Fitting a minibinder to a hydrogenase subunit D domain

The site poses a mixed chemical problem: a hydrophobic patch lies among charged side chains, most of them acidic, and a binder has to cover the patch while accommodating the charges around it. The target is a bacterial F420-non-reducing hydrogenase iron-sulfur subunit D domain-containing protein, and the binder is a helical miniprotein of 87 residues. Every structure and binding effect here comes from a computational model's assessment of the interface, and none is measured.

Target sequence: MSFTPDIRLFSCHYTAQQGCAGEGRELQELGFPENVRLSRVNCTGKLEEITLLKAFEDGADGVYVVGCPKDSCHNLQGSRRAAKRVEAVRQALGEMDVEPDRIRMYHLPRGLHPEFIDAAREMNQRIQEMGPGPF

Starting binder: NMSARERRIASIVRLLVAIIIILVMGKDPEMIRRLRRLVREARRGEFTRSSYNELVDIYNRIKDDITEEEKEFIEDKLDRIRRLLDQ

In silico complex, binder last:
Amino acid sequence: MSFTPDIRLFSCHYTAQQGCAGEGRELQELGFPENVRLSRVNCTGKLEEITLLKAFEDGADGVYVVGCPKDSCHNLQGSRRAAKRVEAVRQALGEMDVEPDRIRMYHLPRGLHPEFIDAAREMNQRIQEMGPGPF
Amino acid sequence: NMSARERRIASIVRLLVAIIIILVMGKDPEMIRRLRRLVREARRGEFTRSSYNELVDIYNRIKDDITEEEKEFIEDKLDRIRRLLDQ
């Protein structure tokens, strides 16, 4: 029986602007996987570790955050803060023998780029290989 | 098919891991070792009231250093673990 991952994505408005009005319909037309649930946030730098953990408890098999590129982001501190928090959760997962790669940070260009779709596909592949989450 | 015992063990493990992920972010190596031991005990079906009391002790030492939302999250899970132990 095939496993369809429950994957949660947190991204700011500007990174997910084109076709990411929260419903996902326009993203699906561009090839964005149906099983990746996008949550739009005002600033990824305000994502707290507890928010990421609650996604896992709510049934996510994988979680990822998309922020803007490190060297070209208007809100550079926000993207860096998000990456630091994602890394803290990754390390905590590893300490408890949960696959740390169930959570990832991506730094992608603003707008709807092939890399935005590719990141979702990469997460799908990785989580498919790991199997259902421990939560 | 999982037995009732196996389901209880799995439930305790899930709740414990959720709690511990928050607790280990402080990166105290001694505290992390204690928490890893508690998870191993739970996975072996050896999580007892004494294990629970140690977890509560660890939580009480750091609860003033975490947010109210984190405290509510942890305390909900602690209560659920206690109820499973009382079965």
């Amino acid at each position: 029986m095939s496993f369809t991952p429950d994957i949660r994505l947190f991204s700011c408005h500007y990174t997910a602007q084109q076709g990411c009005a929260g419903e996902g319909r326009e993203l699906q037309e561009l090839g964005f996987p149906e099983n990746v649930r996008l949550s739009r946030v005002n600033c990824t730098g305000k994502l707290e570790e507890i928010t990421l953990l609650k996604a896992f408890e709510d049934g996510a098999d994988g979680v990822y955050v998309v922020g803007c590129p490190k060297d070209s982001c208007h809100n550079l501190q926000g993207s860096r803060r998000a990456a630091k928090r994602v890394e803290a959760v990754r390390q905590a997962l590893g300490e408890m023998d949960v696959e740390p790669d169930r959570i990832r940070m991506y730094h992608l260009p603003r707008g709807l780029h092939p890399e935005f779709i590719d990141a979702a596909r990469e997460m799908n592949q990785r989580i498919q290989e790991m199997g259902p989450g421990p939560f | 098919n999982m037995s009732a015992r196996e389901r209880r063990i799995a439930s305790i493990v899930r709740l414990l891991v959720a709690i511990i992920i928050i607790l280990v972010m402080g990166k105290d190596p001694e505290m992390i070792r204690r928490l890893r031991r508690l998870v191993r005990e739970a996975r072996r079906g050896e999580f007892t009231r004494s294990s629970y009391n140690e977890l509560v002790d660890i939580y009480n030492r750091i609860k003033d250093d975490i947010t109210e939302e984190e405290k509510e999250f942890i305390e909900d899970k602690l209560d659920r673990i206690r109820r499973l132990l009382d079965q």

On the target, I50, L53, A92, M96 and F135 supply nonpolar surface, with E48, E49, K54, E57, E95 and D97 alongside. The binder lays helix 1 across the patch, while helix 2 reaches toward target E95 and D97 and helix 4 toward target I50 and E57. Every change is in the binder, and each mutant is made from and compared with the parent sequence, the best design so far.

The first mutant carries I32→Y and R36→Y in helix 2. I32 only grazes target E95, whereas R36 hydrogen-bonds to that residue's backbone, rests against target M96 and forms a salt bridge with target D97. The pair is predicted to diminish binding greatly. No reliable bound structure emerges, so contacts cannot show which tyrosine is responsible.

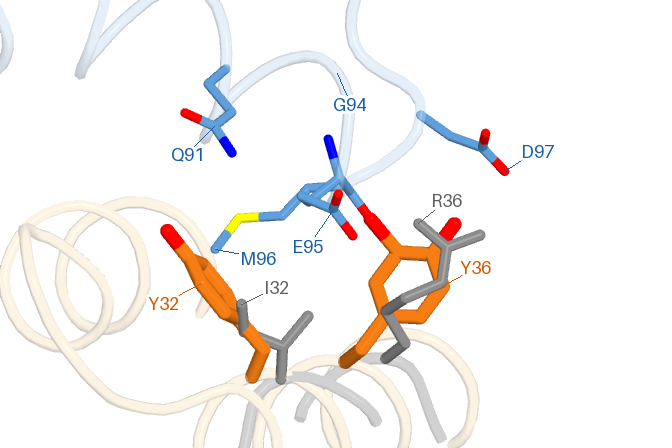
R36→Y and I32→Y near target E95, M96 and D97, with old side chains gray, new ones orange and target residues blue. These views use one predicted model apiece and draw its polar contacts as dashes; a bond that most other predictions lack is treated as absent in the text.

Next come S50→A and K77→H. Binder S50, in helix 3, has no lasting target contact, while K77, in helix 4, lies against target E57 in a salt bridge. This mutant is predicted to boost binding and becomes the parent sequence. H77 hydrogen-bonds to target E57, binder F73 gains contact with target L53, and A50 stays off the interface. Helix 4 may sit better, or alanine may stabilize helix 3; the effects cannot be separated.

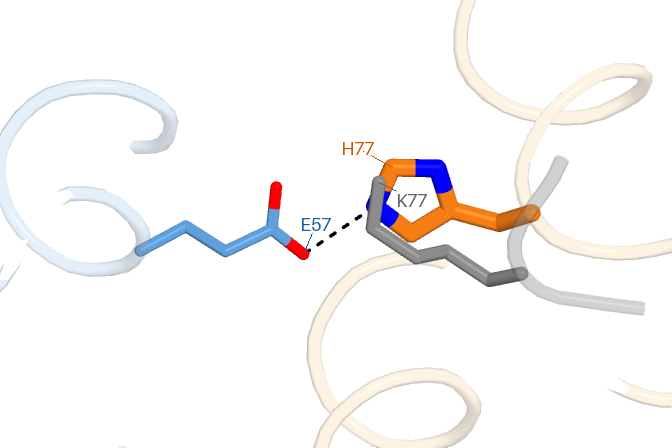
K77→H beside target E57.

R36→K and H77→K replace the hydrogen-bond partners of the target's E95 backbone and E57, respectively. Predicted binding diminishes. The lysines form salt bridges with those glutamates, K36 touches target M96, and binder R80 also pairs with target E57. Added salt bridges need not help, perhaps because charged groups give up water to form them.

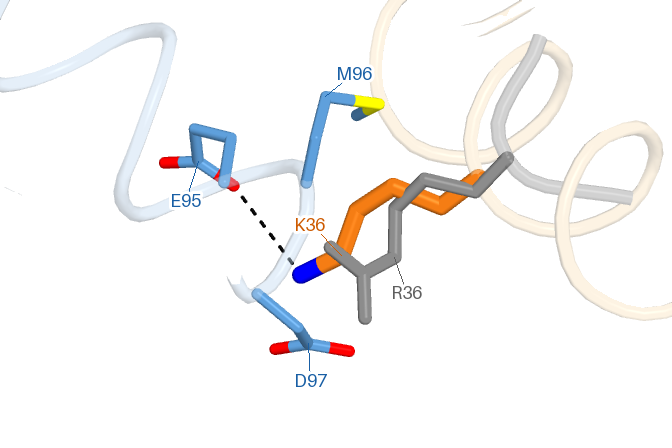
R36→K near target E95, M96 and D97.

Another mutant combines S11→A and F73→Y. S11, in helix 1, makes no steady contact, and F73, in helix 4, lies against target I50, L53, K54 and E57. The changes are predicted to boost binding greatly, and both are carried forward. Y73 loses target L53 but adds a hydrogen bond to target E57, while binder A18 and I21 gain target E57 and M96, respectively. A ring bearing a hydroxyl plausibly suits this partly polar edge, though helix-favoring A11 may contribute without touching the target.

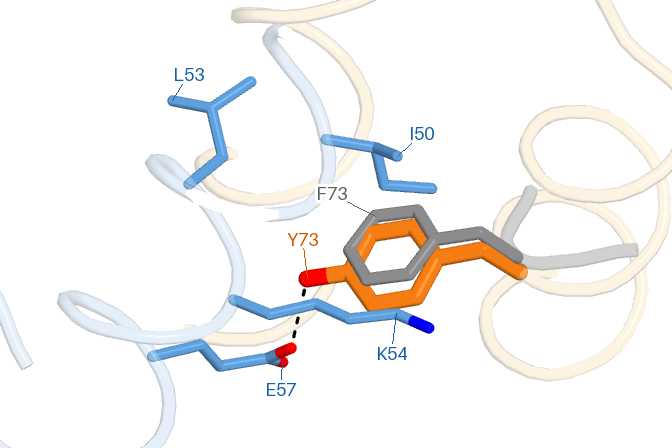
F73→Y among target I50, L53, K54 and E57.

V17→I adds a carbon to a helix 1 residue that touches target F135. The change is predicted to diminish binding. I17 keeps that contact, but binder A18 loses target E57 and F135, and binder I21 loses target M96. In this arrangement, the extra bulk may hold the helix away from the surface.

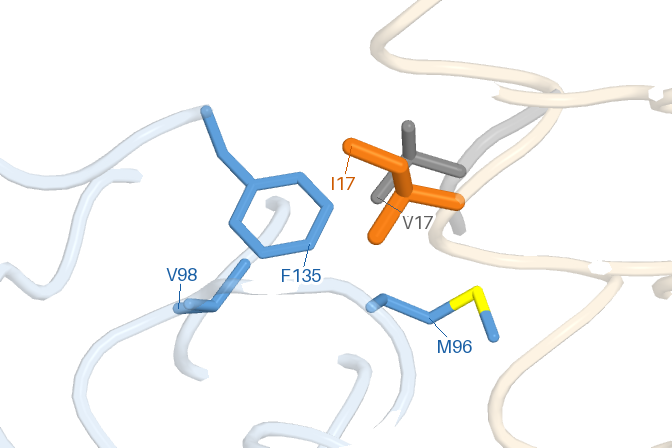
V17→I near target M96, V98 and F135.

R36→E reverses the charge of a residue that, in the current parent sequence, engages the target's E95 backbone, M96 and D97. Predicted binding diminishes sharply. E36 sits close to the like-charged target E95, and binder V17 and A18 both lose target F135. Repulsion and the missing salt bridge are the likely causes.

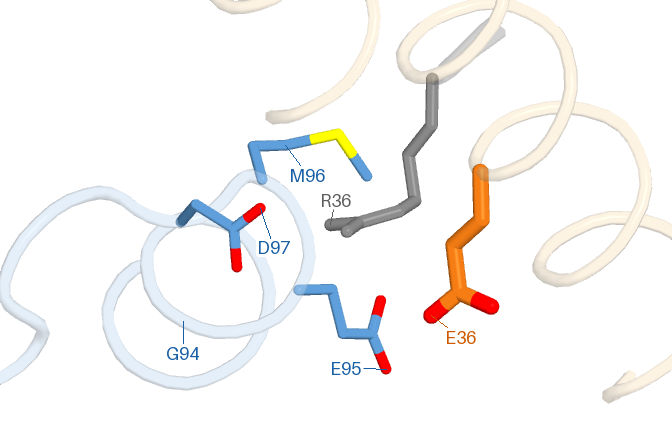
R36→E beside target E95, M96 and D97.

Farther along helix 2, R43→W replaces an arginine that only brushes target M96 and D97. The mutant is predicted to diminish binding greatly, and the complex cannot be modelled with confidence. The large indole may not fit this binding arrangement, but there are no contacts to confirm that.

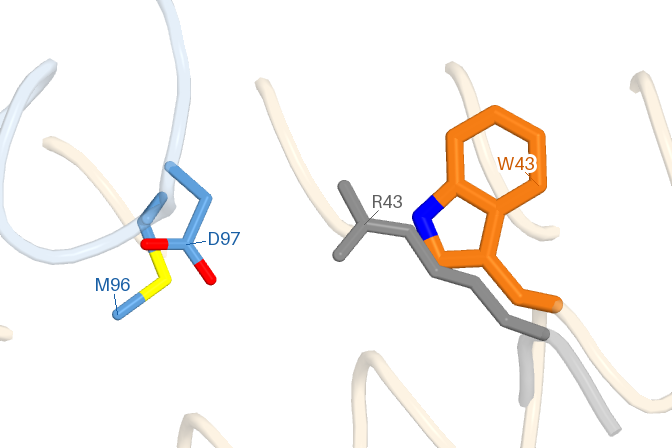
R43→W near target M96 and D97.

R14→L alters a helix 1 residue that rests against target F135. This single change is predicted to boost binding greatly, and it joins the parent sequence. L14 nestles against target M96, P134 and F135, and the binder shifts position. Binder A11 and L15 now meet target F135 in place of V17 and A18, and L15 takes over the contact with target E57 from A18. Leucine probably suits this nonpolar corner because it can pack closely without burying a charge.

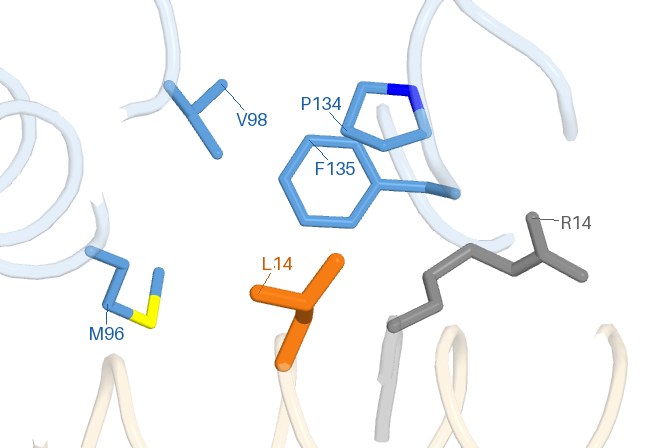
R14→L near target M96, V98, P134 and F135, with the old binder laid onto the new pose.

H77→K and R80→K alter two partners of target E57, which has a hydrogen bond to H77 and a salt bridge to R80. Predicted binding is essentially unchanged, so the parent sequence stays. K77 now makes the salt bridge while K80 hardly reaches the glutamate, suggesting that one interaction can stand in for another here.

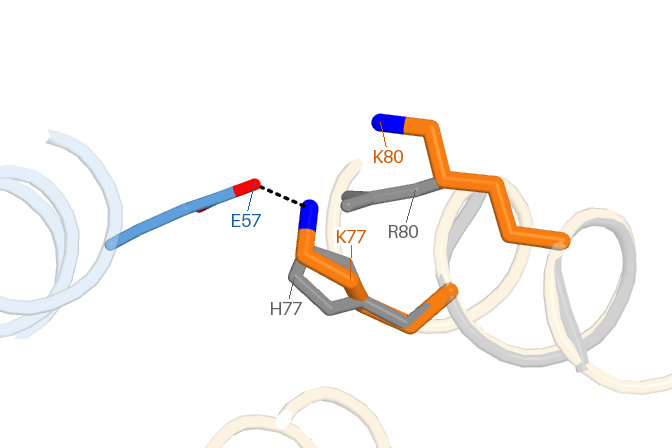
H77→K and R80→K around target E57.

M25→K comes paired with Y73→F. M25, in a loop, touches target Q91, and Y73 contacts target I50 and K54 while hydrogen-bonding to target E57. Computed binding holds about level, and neither change is kept. K25 leaves the interface, F73 keeps the ring contacts, and binder I21 loses target M96. The hydroxyl appears dispensable in the shifted arrangement, unless K25 offsets its loss.

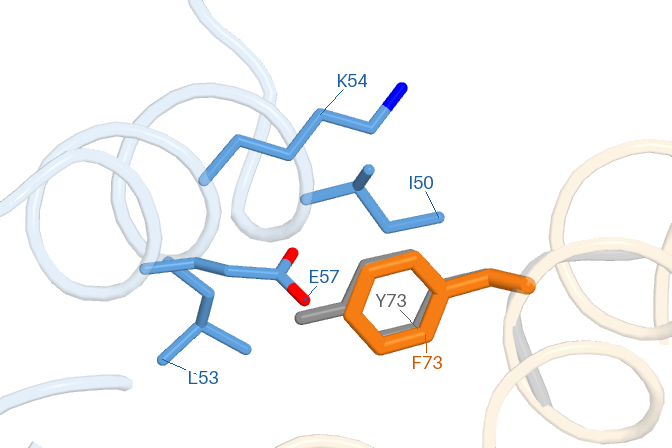
Y73→F among target I50, L53, K54 and E57.

V17→I and I22→M both lie in helix 1, where V17 now touches target M96 and I22 fits against target E49, A88, V89 and A92. Together they are predicted to diminish binding. I17 loses contact, M22 lies against target A92, E95 and M96, and the binder moves. Binder I12 and L15 gain contacts, but L14 loses target M96 and P134, which may explain the cost.

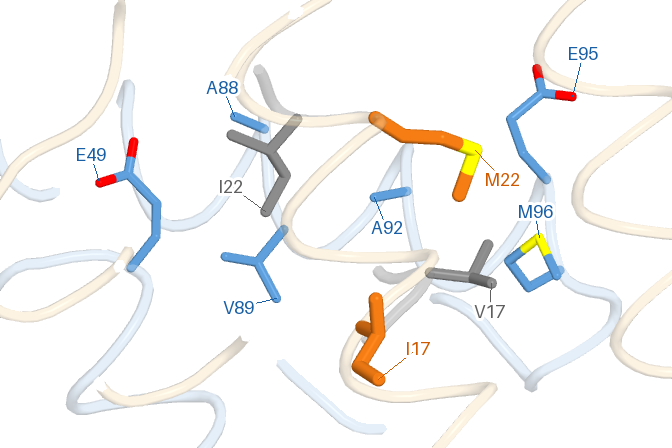
I22→M and V17→I with target E49, A88, V89, A92, E95 and M96.

R80→E puts a negative charge where arginine forms a salt bridge with target E57. Predicted binding is about the same, and the parent sequence is retained. E80 makes no steady target contact. It can probably turn toward solvent, and the original salt bridge seems to add little.

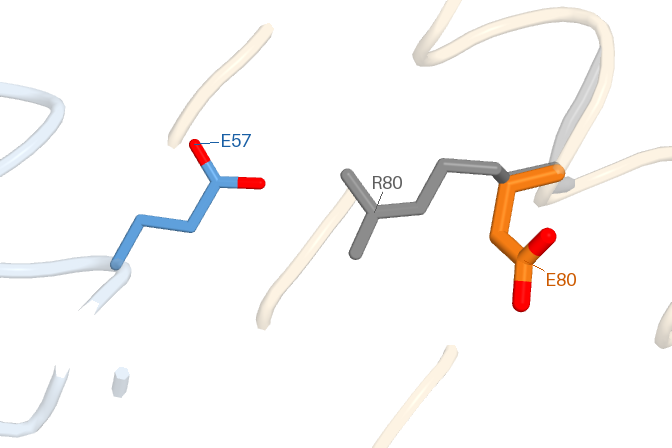
R80→E near target E57.

In the mutant with A11→R and Y73→H, the outgoing alanine touches target F135 and the outgoing tyrosine engages target I50, K54 and E57. The combination is predicted to diminish binding. R11 still reaches target F135, but H73 merely skims target I50, and binder L15, I19 and E69 lose packing, even as R36 regains its salt bridge with target D97. The smaller, more polar ring may cover this surface poorly, although R11 could share the blame.

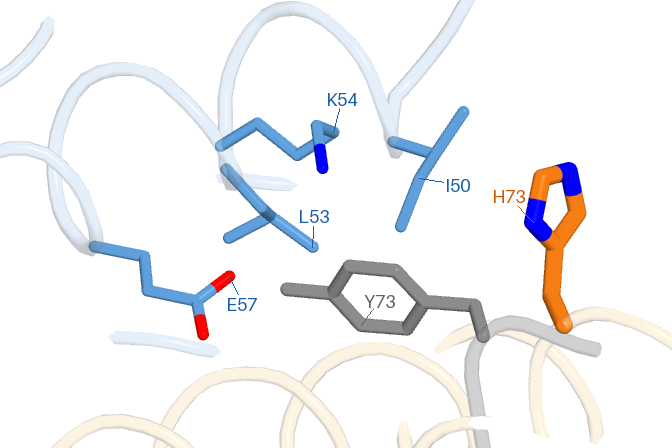
Y73→H among target I50, L53, K54 and E57.

V17→I returns, now with R43→M. V17 contacts target M96, and since the shift R43 hydrogen-bonds to the backbone of target M96 and D97. Modelled binding is little altered, and the changes are set aside. I17 stays on target M96, while M43 grazes target P134. The backbone hydrogen bonds appear optional, and the effect of I17 seems to depend on its surroundings.

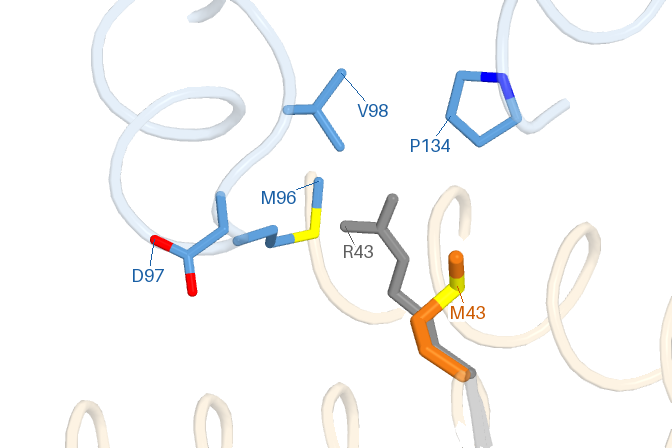
R43→M near target M96, D97, V98 and P134.

R43→F trades those same backbone hydrogen bonds for an aromatic ring. The prediction is again neutral, leaving the parent sequence in place. F43 leans on target P134, and binder L14 gains target V98, so new packing may balance the loss. The contrast with tryptophan could reflect either ring size or the binder's shifted position.

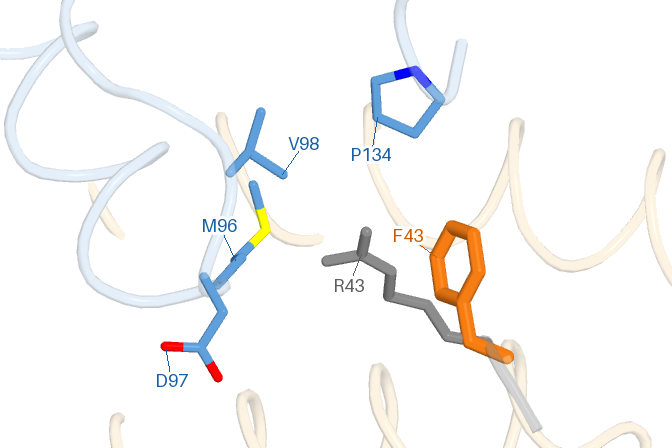
R43→F near target M96, D97, V98 and P134.

R80→Y replaces the salt-bridge partner of target E57 with an uncharged ring. Binding is expected to stay much the same, and the change is not adopted. Y80 finds no steady contact, and binder Y73 loses its hydrogen bond to target E57, another hint that individual bonds to this glutamate matter little.

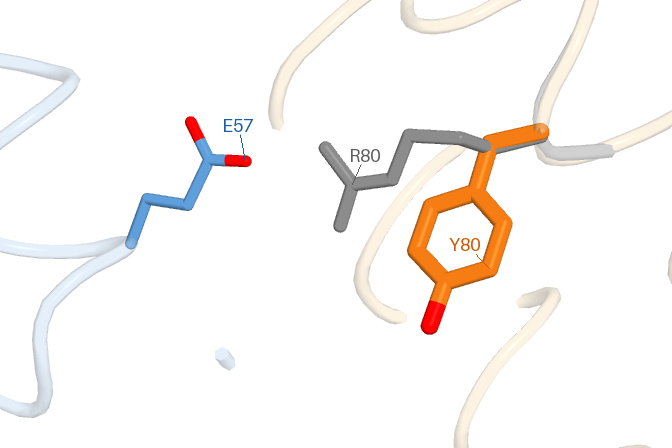
R80→Y near target E57.

L14→F and I19→F enlarge two helix 1 side chains. L14 sits against target M96, P134 and F135, and I19 against target I50 and L53. The mutant is predicted to diminish binding severely. Both rings keep those partners, and F14 adds target L93 and V98. Binder R8 and R36 gain salt bridges, but R43 and Y73 lose hydrogen bonds and E69 loses target I50. One or both rings may wedge the flanking helices out of position.

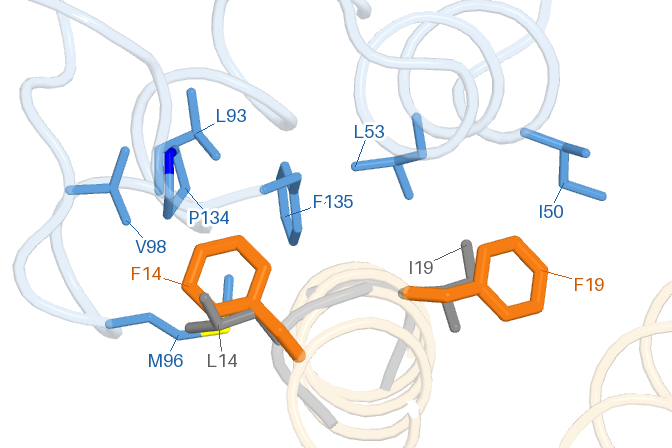
L14→F and I19→F with target I50, L53, L93, M96, V98, P134 and F135.

I19→L and H77→F change the residue resting on target I50 and L53 and a hydrogen-bond partner of target E57. Predicted binding is roughly unchanged, and neither is kept. L19 only skims its former partners and several neighboring contacts lapse, but F77 reaches target I50, which may compensate.

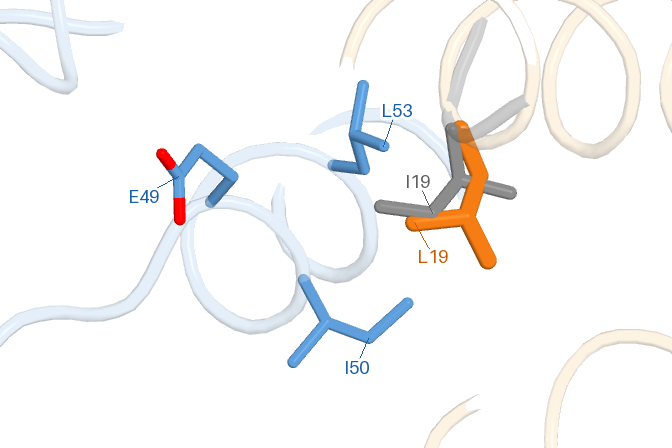
I19→L beside target E49, I50 and L53.

The best design carries S11→A, R14→L, S50→A, F73→Y and K77→H. It has a confidently modelled interface and is predicted to bind far better than the starting binder.

Final sequence: NMSARERRIAAIVLLLVAIIIILVMGKDPEMIRRLRRLVREARRGEFTRASYNELVDIYNRIKDDITEEEKEYIEDHLDRIRRLLDQ

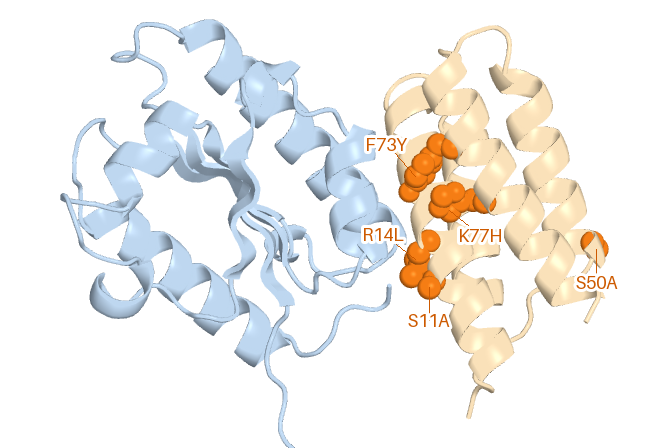
The whole final complex, with the target pale blue, the binder pale orange and side chains that differ from the start as orange spheres.

The predictions favor a binder whose helix 1 presents moderately sized aliphatic side chains to the hydrophobic patch. The clearest evidence is for leucine at binder position 14, against target M96, P134 and F135, with binder L15, A18, I19, I21 and I22 extending the nonpolar face. On the flanks, they favor arginine at position 36, facing target E95 and D97, and tyrosine or phenylalanine at position 73, covering target I50 and K54. Binder positions 43, 77 and 80 tolerate varied chemistry in the final arrangement.

The predictions disfavor a negative charge at position 36 and, at least in the earlier arrangement, tryptophan at 43 or isoleucine at 17. Paired changes also warn, less specifically, against phenylalanines at 14 and 19, methionine at 22 and histidine at 73. Overall, a well-fitted nonpolar face appears to do more for predicted binding than extra salt bridges around its edge.